The target is a STAS/SEC14 domain-containing protein from Hyphomicrobiales, and the sequence used here may be just one domain of it. Its binding site comprises an exposed β-strand, the loop that follows it, and the end of a nearby helix.

Target sequence: MTLVYVTRDENGVIKGVFAGRQEIAQEAIDDLAEEVQAFLHPQASVSFVSARQFKLHLLASGLIDAVDVWVAQKPREVQIAYEYSGIFVKDSPMILAGFAAMGFSGSQIDAFFEAASKI

The starting design is a 69-residue minibinder: SPKRYLLITRDKETGEWYANVSDEPLYDLPNLVEIFEIKDGKLKPLAKPEDIEKLLKKAREVAEEFLKQ

Predicted starting complex, target first:
Amino acid sequence: MTLVYVTRDENGVIKGVFAGRQEIAQEAIDDLAEEVQAFLHPQASVSFVSARQFKLHLLASGLIDAVDVWVAQKPREVQIAYEYSGIFVKDSPMILAGFAAMGFSGSQIDAFFEAASKI
Amino acid sequence: SPKRYLLITRDKETGEWYANVSDEPLYDLPNLVEIFEIKDGKLKPLAKPEDIEKLLKKAREVAEEFLKQ
């Protein structure tokens, strides 16, 4: 086990990883911890996927029926966008609202788009 | 992409080199030798404040010598 020393912001998110203890970095943590590795190796965030990728990943994740019900309850503009859009943009209002309704965090949304992009 | 900076330090007792990573350019970090911005998998050196002052002082000296011609 190799220790590194970290600093965190006011929300507890890592903002620095140091090889040795620093005055500003007193918290020791395993260098293999998921949050340390994510900080050291940030992945480029996927910003959009095709409608096929999005809906197939919803199906694979067991979410497609819940999303269909949610969309059916929305204004016609949302229903049309969901049904006829060729791409789905992660930061669009529809996507942010839909994932928020499903209780997803920003990191879970990022992971969803990353996984979908590989389909 | 989030901003990341590579902070190269050298332990003054052992002489060992360490790589440290922060989301800010911590110019006051003890034992700091060099800072890089990490962008698109590439390293861009950042000049430290004292190095900039040194370069400006040198440039002034060169200009003053030119005026003595």

All structures and outcomes here are computed rather than measured, with each mutation's effect inferred from how a model rates the predicted interface.

In the starting complex, the binder's second strand runs alongside the target strand that spans Lys15 to Phe18. Binder Val21 and Asp23 make backbone hydrogen bonds with target Val17 and Lys15, respectively. Toward the target's loop, binder Tyr18 and Asn20 meet target Ala19, while at the helix end, binder Pro2 and Arg4 meet target Pro42 and Phe39.

Ser22→Met, in the binder's second strand, is predicted to improve binding. Serine donated a hydrogen bond to the backbone of target Lys15, whereas methionine lies against target Gly16 and Phe18. Glycine has no side chain, so it probably leaves room that a long, nonpolar neighbor can fill. That packing appears to outweigh both the lost hydrogen bond and a lost contact between binder Leu26 and target Phe18. This mutant becomes the best design so far.

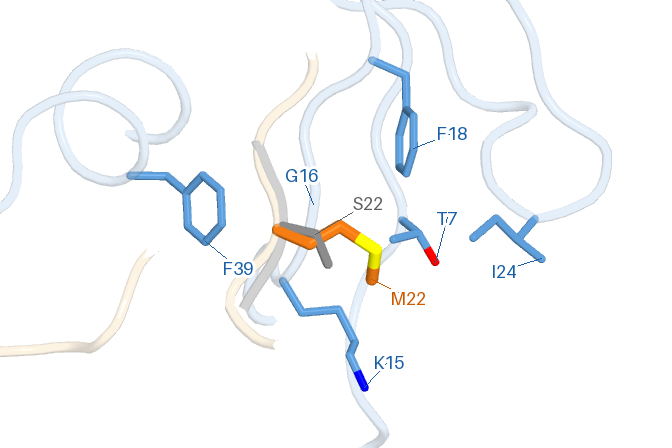
Ser22→Met near target Lys15, Gly16 and Phe18, with the old side chain in gray, the new one in orange and target residues in blue. Each close-up shows one of several predicted models, with close polar atoms joined by dashes; the discussion ignores those that don't recur across predictions.

Leu29→Gln, in the loop after that strand, scores far below the best design so far. Leucine rested on target Phe18 and Gln22, but with glutamine the model cannot place the binder reliably. A polar amide is probably a poor cover for an aromatic ring. Leu29 stays.

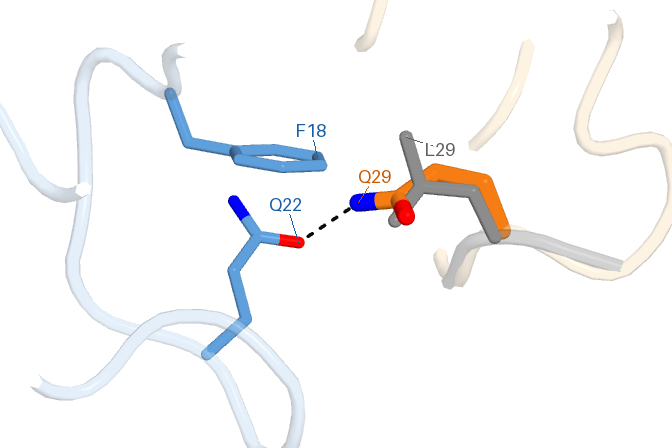
Leu29→Gln with target Phe18 and Gln22.

Met22→Asp is predicted to impair binding severely. Methionine's packing on target Gly16 and Phe18 gives way to a complex with no dependable arrangement. Aspartate is short, charged and ill suited to β-strands, and burying it beside a phenyl ring would likely cost more than burying either serine or methionine. Methionine is retained.

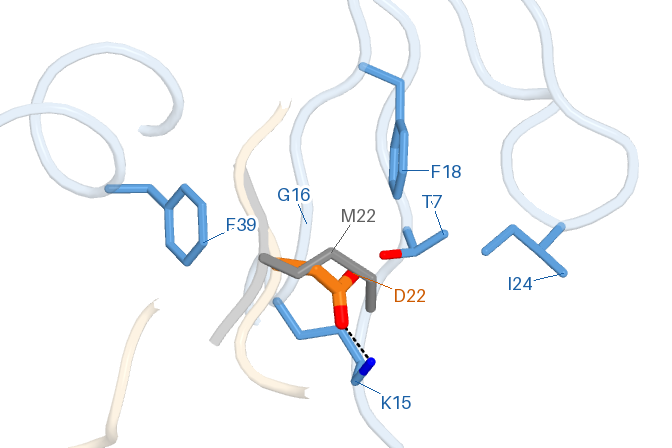
Met22→Asp with target Lys15, Gly16, Phe18 and Ile24.

In the binder's first strand, Arg4→Trp is predicted to be strongly deleterious. Arginine hydrogen-bonds to the backbone of target Phe39 and lies against Phe39 and Pro42. The tryptophan mutant has no trustworthy model, so its contacts cannot be read. A rigid double ring may be unable to reproduce arginine's combination of a slender stem and a polar tip, and the mutation is dropped.

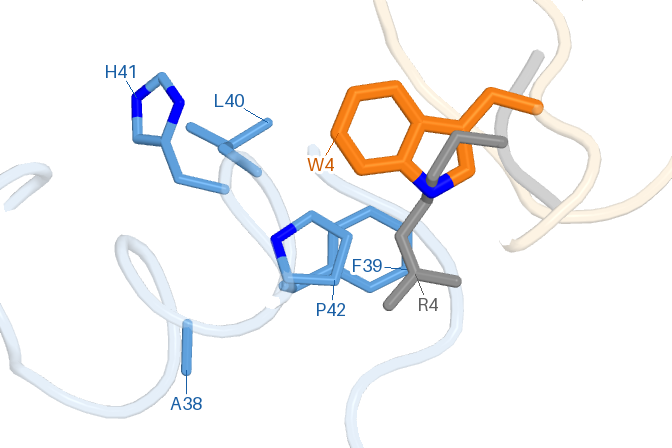
Arg4→Trp beside target Ala38, Phe39 and Pro42.

Arg4→Lys also scores below the best design so far, though by a smaller margin. Lysine preserves the positive charge, yet the model again fails to settle on a binding mode. Charge alone therefore seems insufficient to replace arginine's hold on target Phe39 and Pro42. Arg4 remains.

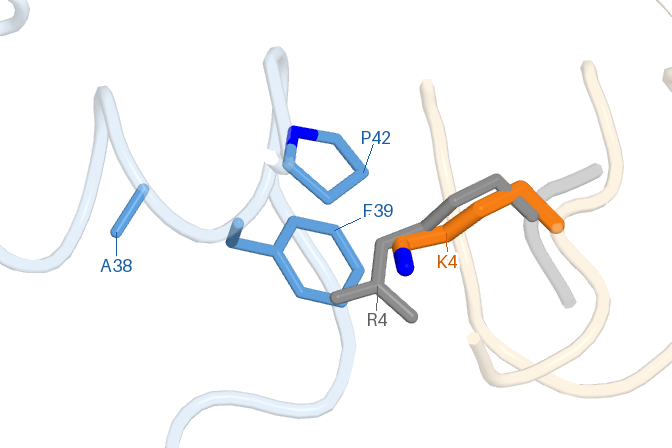
Arg4→Lys beside target Ala38, Phe39 and Pro42.

Val21→Pro, in the second strand, is predicted to destabilize the complex greatly. Valine pairs its backbone with target Val17 and presses its side chain against target Phe39 and Leu40. Proline lacks a backbone NH and tends to distort strands, which could explain why no clear docking emerges. The mutant is discarded.

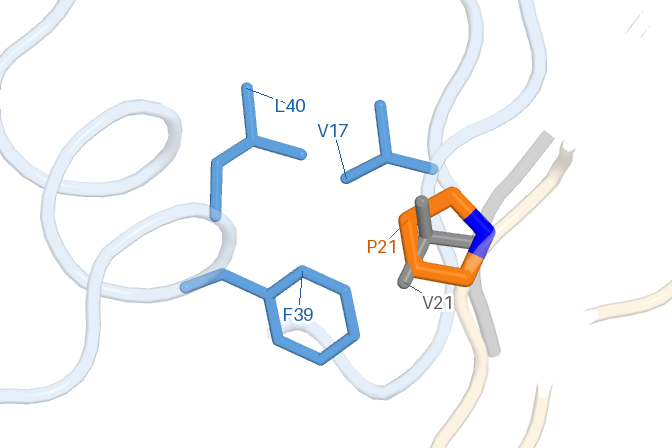
Val21→Pro with target Val17, Phe39 and Leu40.

With Asp23→Tyr, just past the end of that strand, predicted binding falls sharply. Aspartate makes a backbone hydrogen bond with target Lys15 and fits against Lys15 and Phe39, while the tyrosine mutant's position is uncertain. The large ring may crowd this spot, and it also removes a negative charge near the lysine. Asp23 is kept.

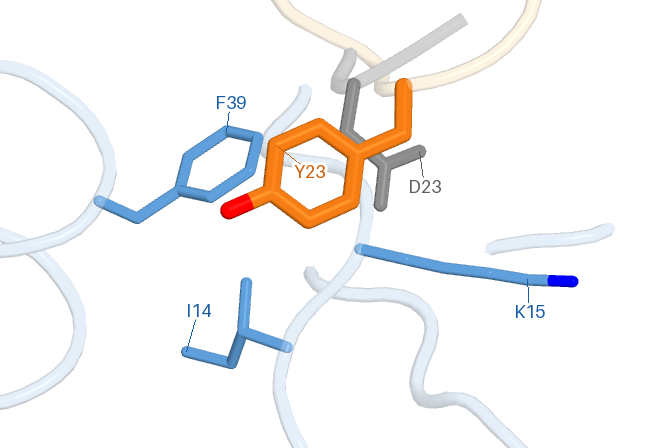
Asp23→Tyr with target Ile14, Lys15 and Phe39.

Val21→Met is predicted to be beneficial. Methionine has the same partners as valine, pairing with the backbone of target Val17 and packing against target Phe39 and Leu40. The contacts alone do not explain the gain, although a longer, flexible side chain may fit that hydrophobic surface more closely. The best design so far now carries Val21→Met + Ser22→Met.

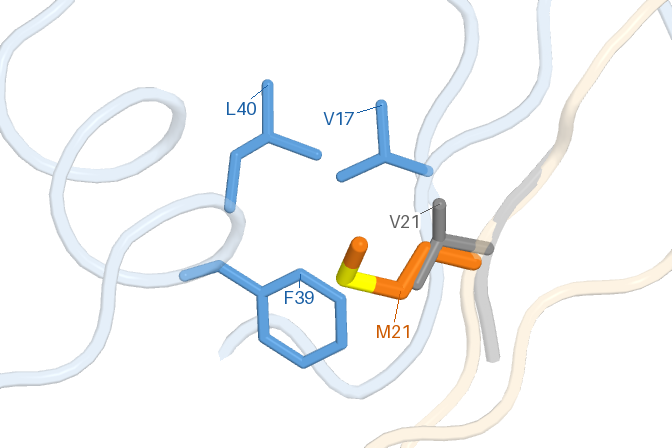
Val21→Met with target Val17, Phe39 and Leu40.

Ile52→Asp, in a binder loop away from the site, scores above that double mutant. Neither residue makes a consistent contact with the target. Elsewhere, binder Met22 now reaches target Ile24, and binder Leu26 regains its contact with target Phe18. The effect is presumably indirect, perhaps a small adjustment in the binder's fold or placement, but its cause is unclear. Asp52 joins the two methionines in the best design so far.

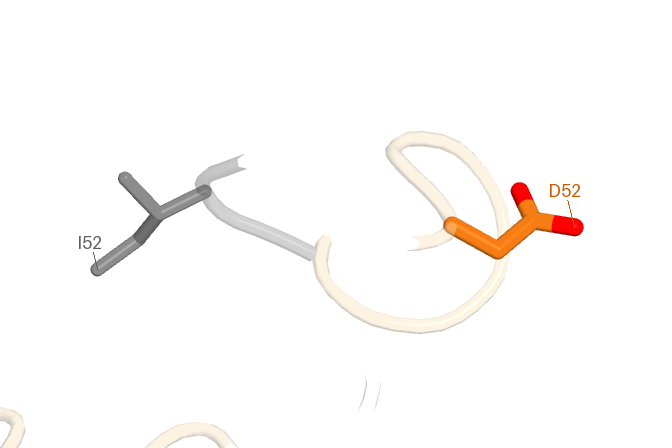
Ile52→Asp, with the previous binder overlaid on the new pose and no target residue close enough to be drawn.

Tried again in this new background, Arg4→Lys is predicted to impair binding greatly. This time the contacts can be read: lysine keeps the backbone hydrogen bond and the packing at target Phe39, but misses target Pro42. Binder Pro2 also loses Pro42, and binder Asp23 loses target Phe39. Arginine's broad, flat guanidinium group may organize this corner of the interface in a way that lysine's small amino group cannot. Arginine stays in place.

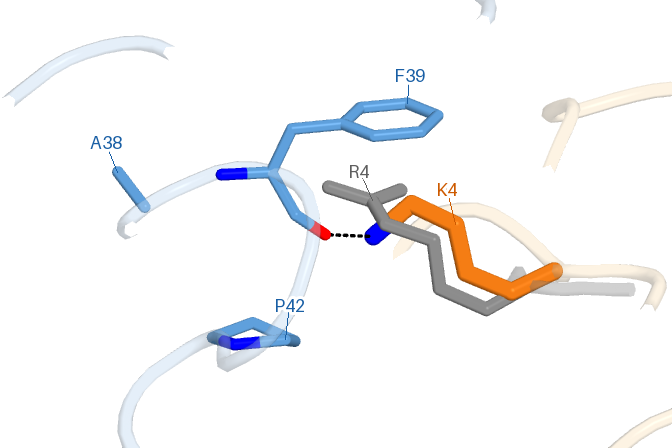
Arg4→Lys in the Asp52-containing binder, with target Ala38, Phe39 and Pro42.

Leu26→Ile, in the loop after the second strand, is predicted to be neutral. Leucine lay on target Phe18, whereas isoleucine only grazes target Ile24. Binder Asn20, Met22 and Leu29 still cover Phe18, which may be why the lost contact matters so little. The mutation is not adopted.

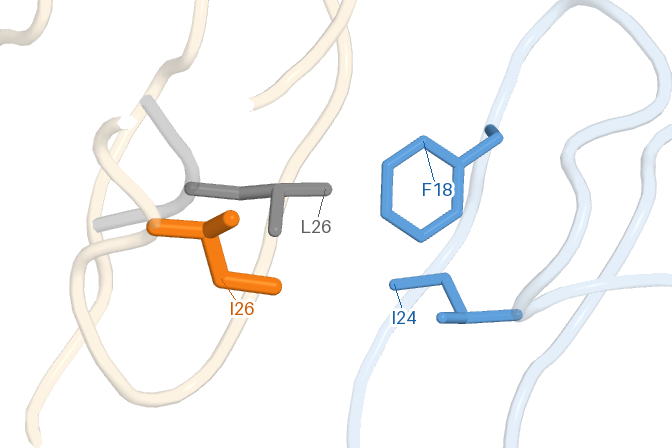
Leu26→Ile with target Phe18 and Ile24.

Leu26→Phe likewise scores about level with the best design so far. The new ring settles against target Ile24 instead of Phe18, exchanging one nonpolar contact for another. This position seems to accept hydrophobic side chains of different shapes without rewarding extra bulk. Leucine is carried forward.

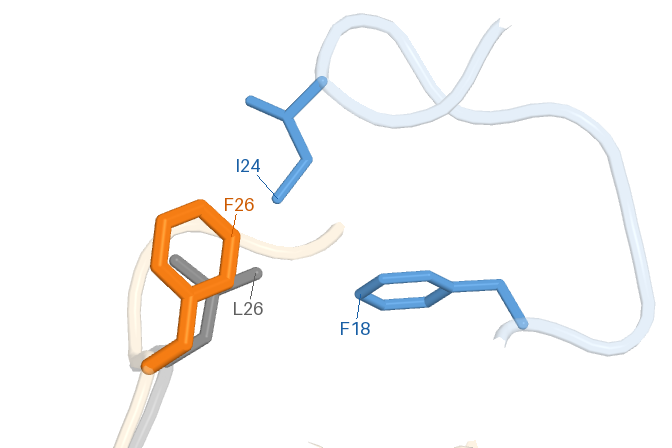
Leu26→Phe with target Phe18 and Ile24.

Arg4→Leu is predicted to destabilize the complex markedly. Leucine still packs against target Phe39 and Pro42, but its side chain cannot hydrogen-bond to the Phe39 backbone. As with lysine, binder Pro2 loses target Pro42 and binder Asp23 loses target Phe39, and a new contact between binder Met22 and target Lys15 does not compensate. Nonpolar packing alone appears inadequate here, and the mutant is set aside.

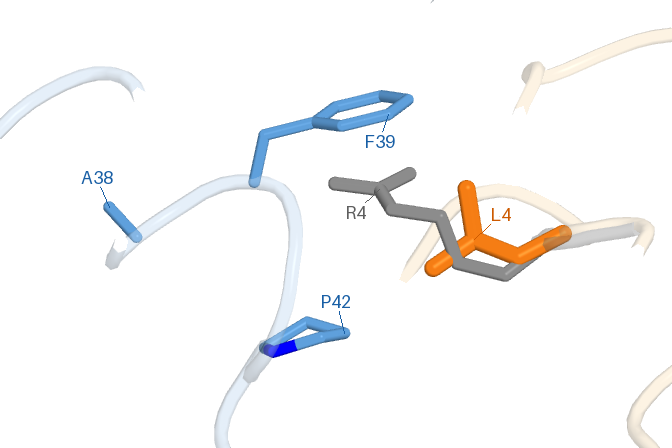
Arg4→Leu beside target Ala38, Phe39 and Pro42.

Glu24→Thr, in the loop following the second strand, leaves predicted binding essentially unchanged. Glutamate formed a salt bridge with target Lys15, which threonine merely brushes, and binder Leu26 also slips off target Phe18. Salt bridges at the edge of an interface often contribute little because water competes for both charges, and that may apply here. With no gain from the change, Glu24 is retained.

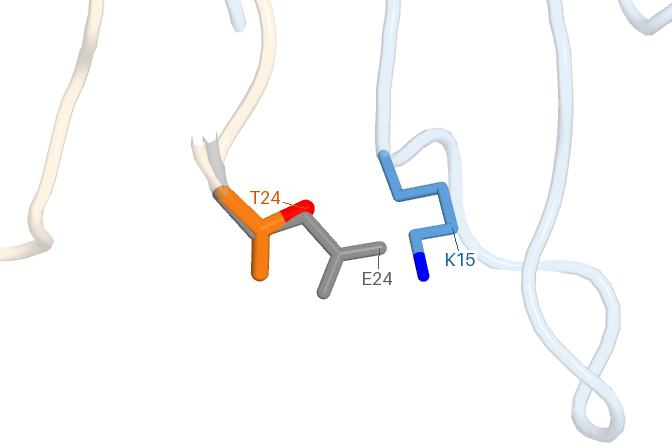
Glu24→Thr with target Lys15.

Met21→Gln scores far below the best design so far. The backbone pairing with target Val17 survives, but the packing against target Phe39 and Leu40 disappears. Binder Arg4 also loses target Pro42, binder Asp23 loses target Phe39, and binder Leu26 shifts from target Phe18 to Ile24. Because glutamine is close to methionine in length, the comparison suggests that this position needs nonpolar character as well as reach. Met21 stays.

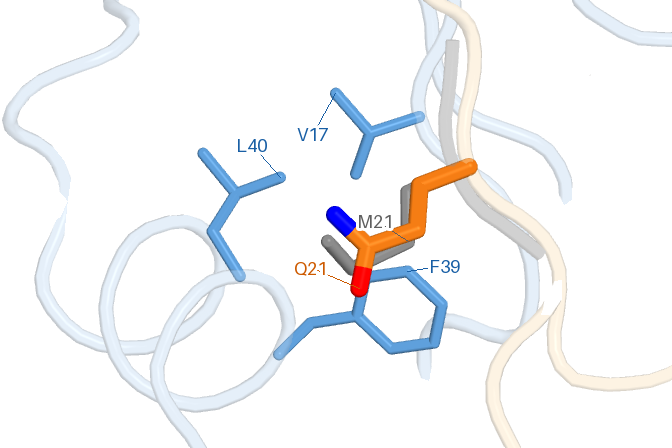
Met21→Gln with target Val17, Phe39 and Leu40.

Ala19→Leu, in the binder's second strand, is predicted to have no appreciable effect. The binder's alanine had no regular contact with the target, and leucine makes only a glancing one with the target's own Ala19. Binder Phe66 gains contacts with target Leu40 and His41, but these bring no evident benefit, a reminder that a larger interface need not score higher. The mutation is left out.

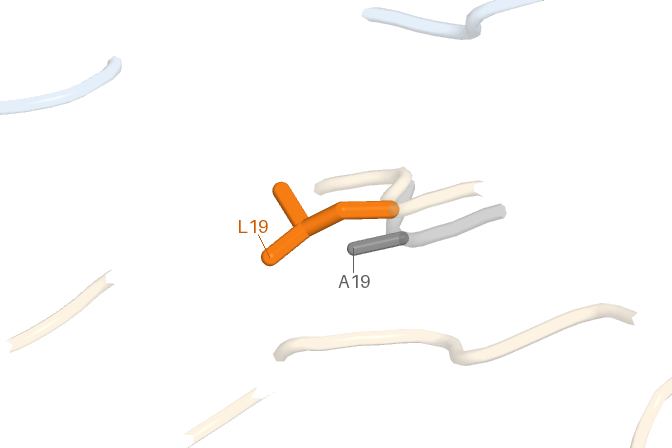
Binder Ala19→Leu, with no target residue close enough to be drawn.

Arg4→Phe is predicted to be highly deleterious. Like leucine, phenylalanine packs against target Phe39 and Pro42 but gives up the backbone hydrogen bond. Binder Pro2 and Asp23 again lose their contacts with target Pro42 and Phe39, respectively, and although binder Leu7 now meets target Phe18, that does not offset the losses. Since lysine kept the hydrogen bond and still fared poorly, arginine's advantage probably comes from shape and hydrogen bonding together. Arg4 is kept.

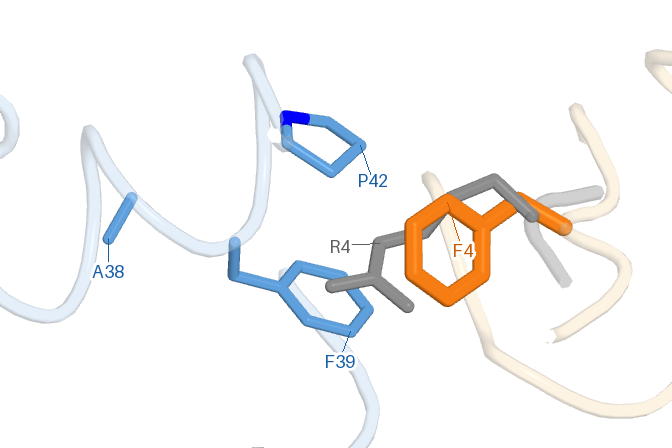
Arg4→Phe beside target Ala38, Phe39 and Pro42.

The best design overall carries Val21→Met + Ser22→Met + Ile52→Asp. It scores far above the starting design, and its interface is predicted with confidence.

Final sequence: SPKRYLLITRDKETGEWYANMMDEPLYDLPNLVEIFEIKDGKLKPLAKPEDDEKLLKKAREVAEEFLKQ

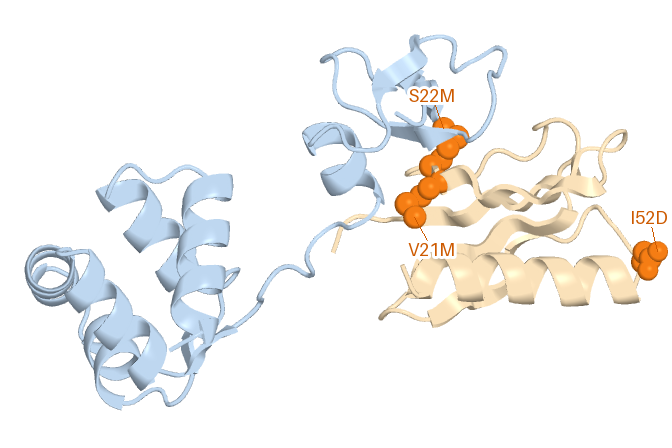
The final complex, with the target in pale blue, the binder in pale orange and the side chains at positions 21, 22 and 52 as orange spheres.

For this target, the predictions favor a binder strand that pairs with the backbone of target Lys15 and Val17 and presents long, nonpolar side chains to the neighboring hydrophobic patches. Methionine is the best residue tried at binder position 21, against target Phe39 and Leu40, and at position 22, against target Gly16, Phe18 and Ile24. Around this core, the predictions favor arginine at position 4 to hydrogen-bond and pack at the helix end, compact aspartate at 23 beside target Lys15, and hydrophobic leucine at 29 over target Phe18. Aspartate at 52 is also favored, apparently indirectly, while positions 19, 24 and 26 tolerate the substitutions tried without gaining from them.

The changes predicted to weaken binding, and so best avoided, are proline in the pairing strand, polar or charged replacements at positions 21, 22 and 29, a bulky ring at 23, and every replacement tried for Arg4, including lysine.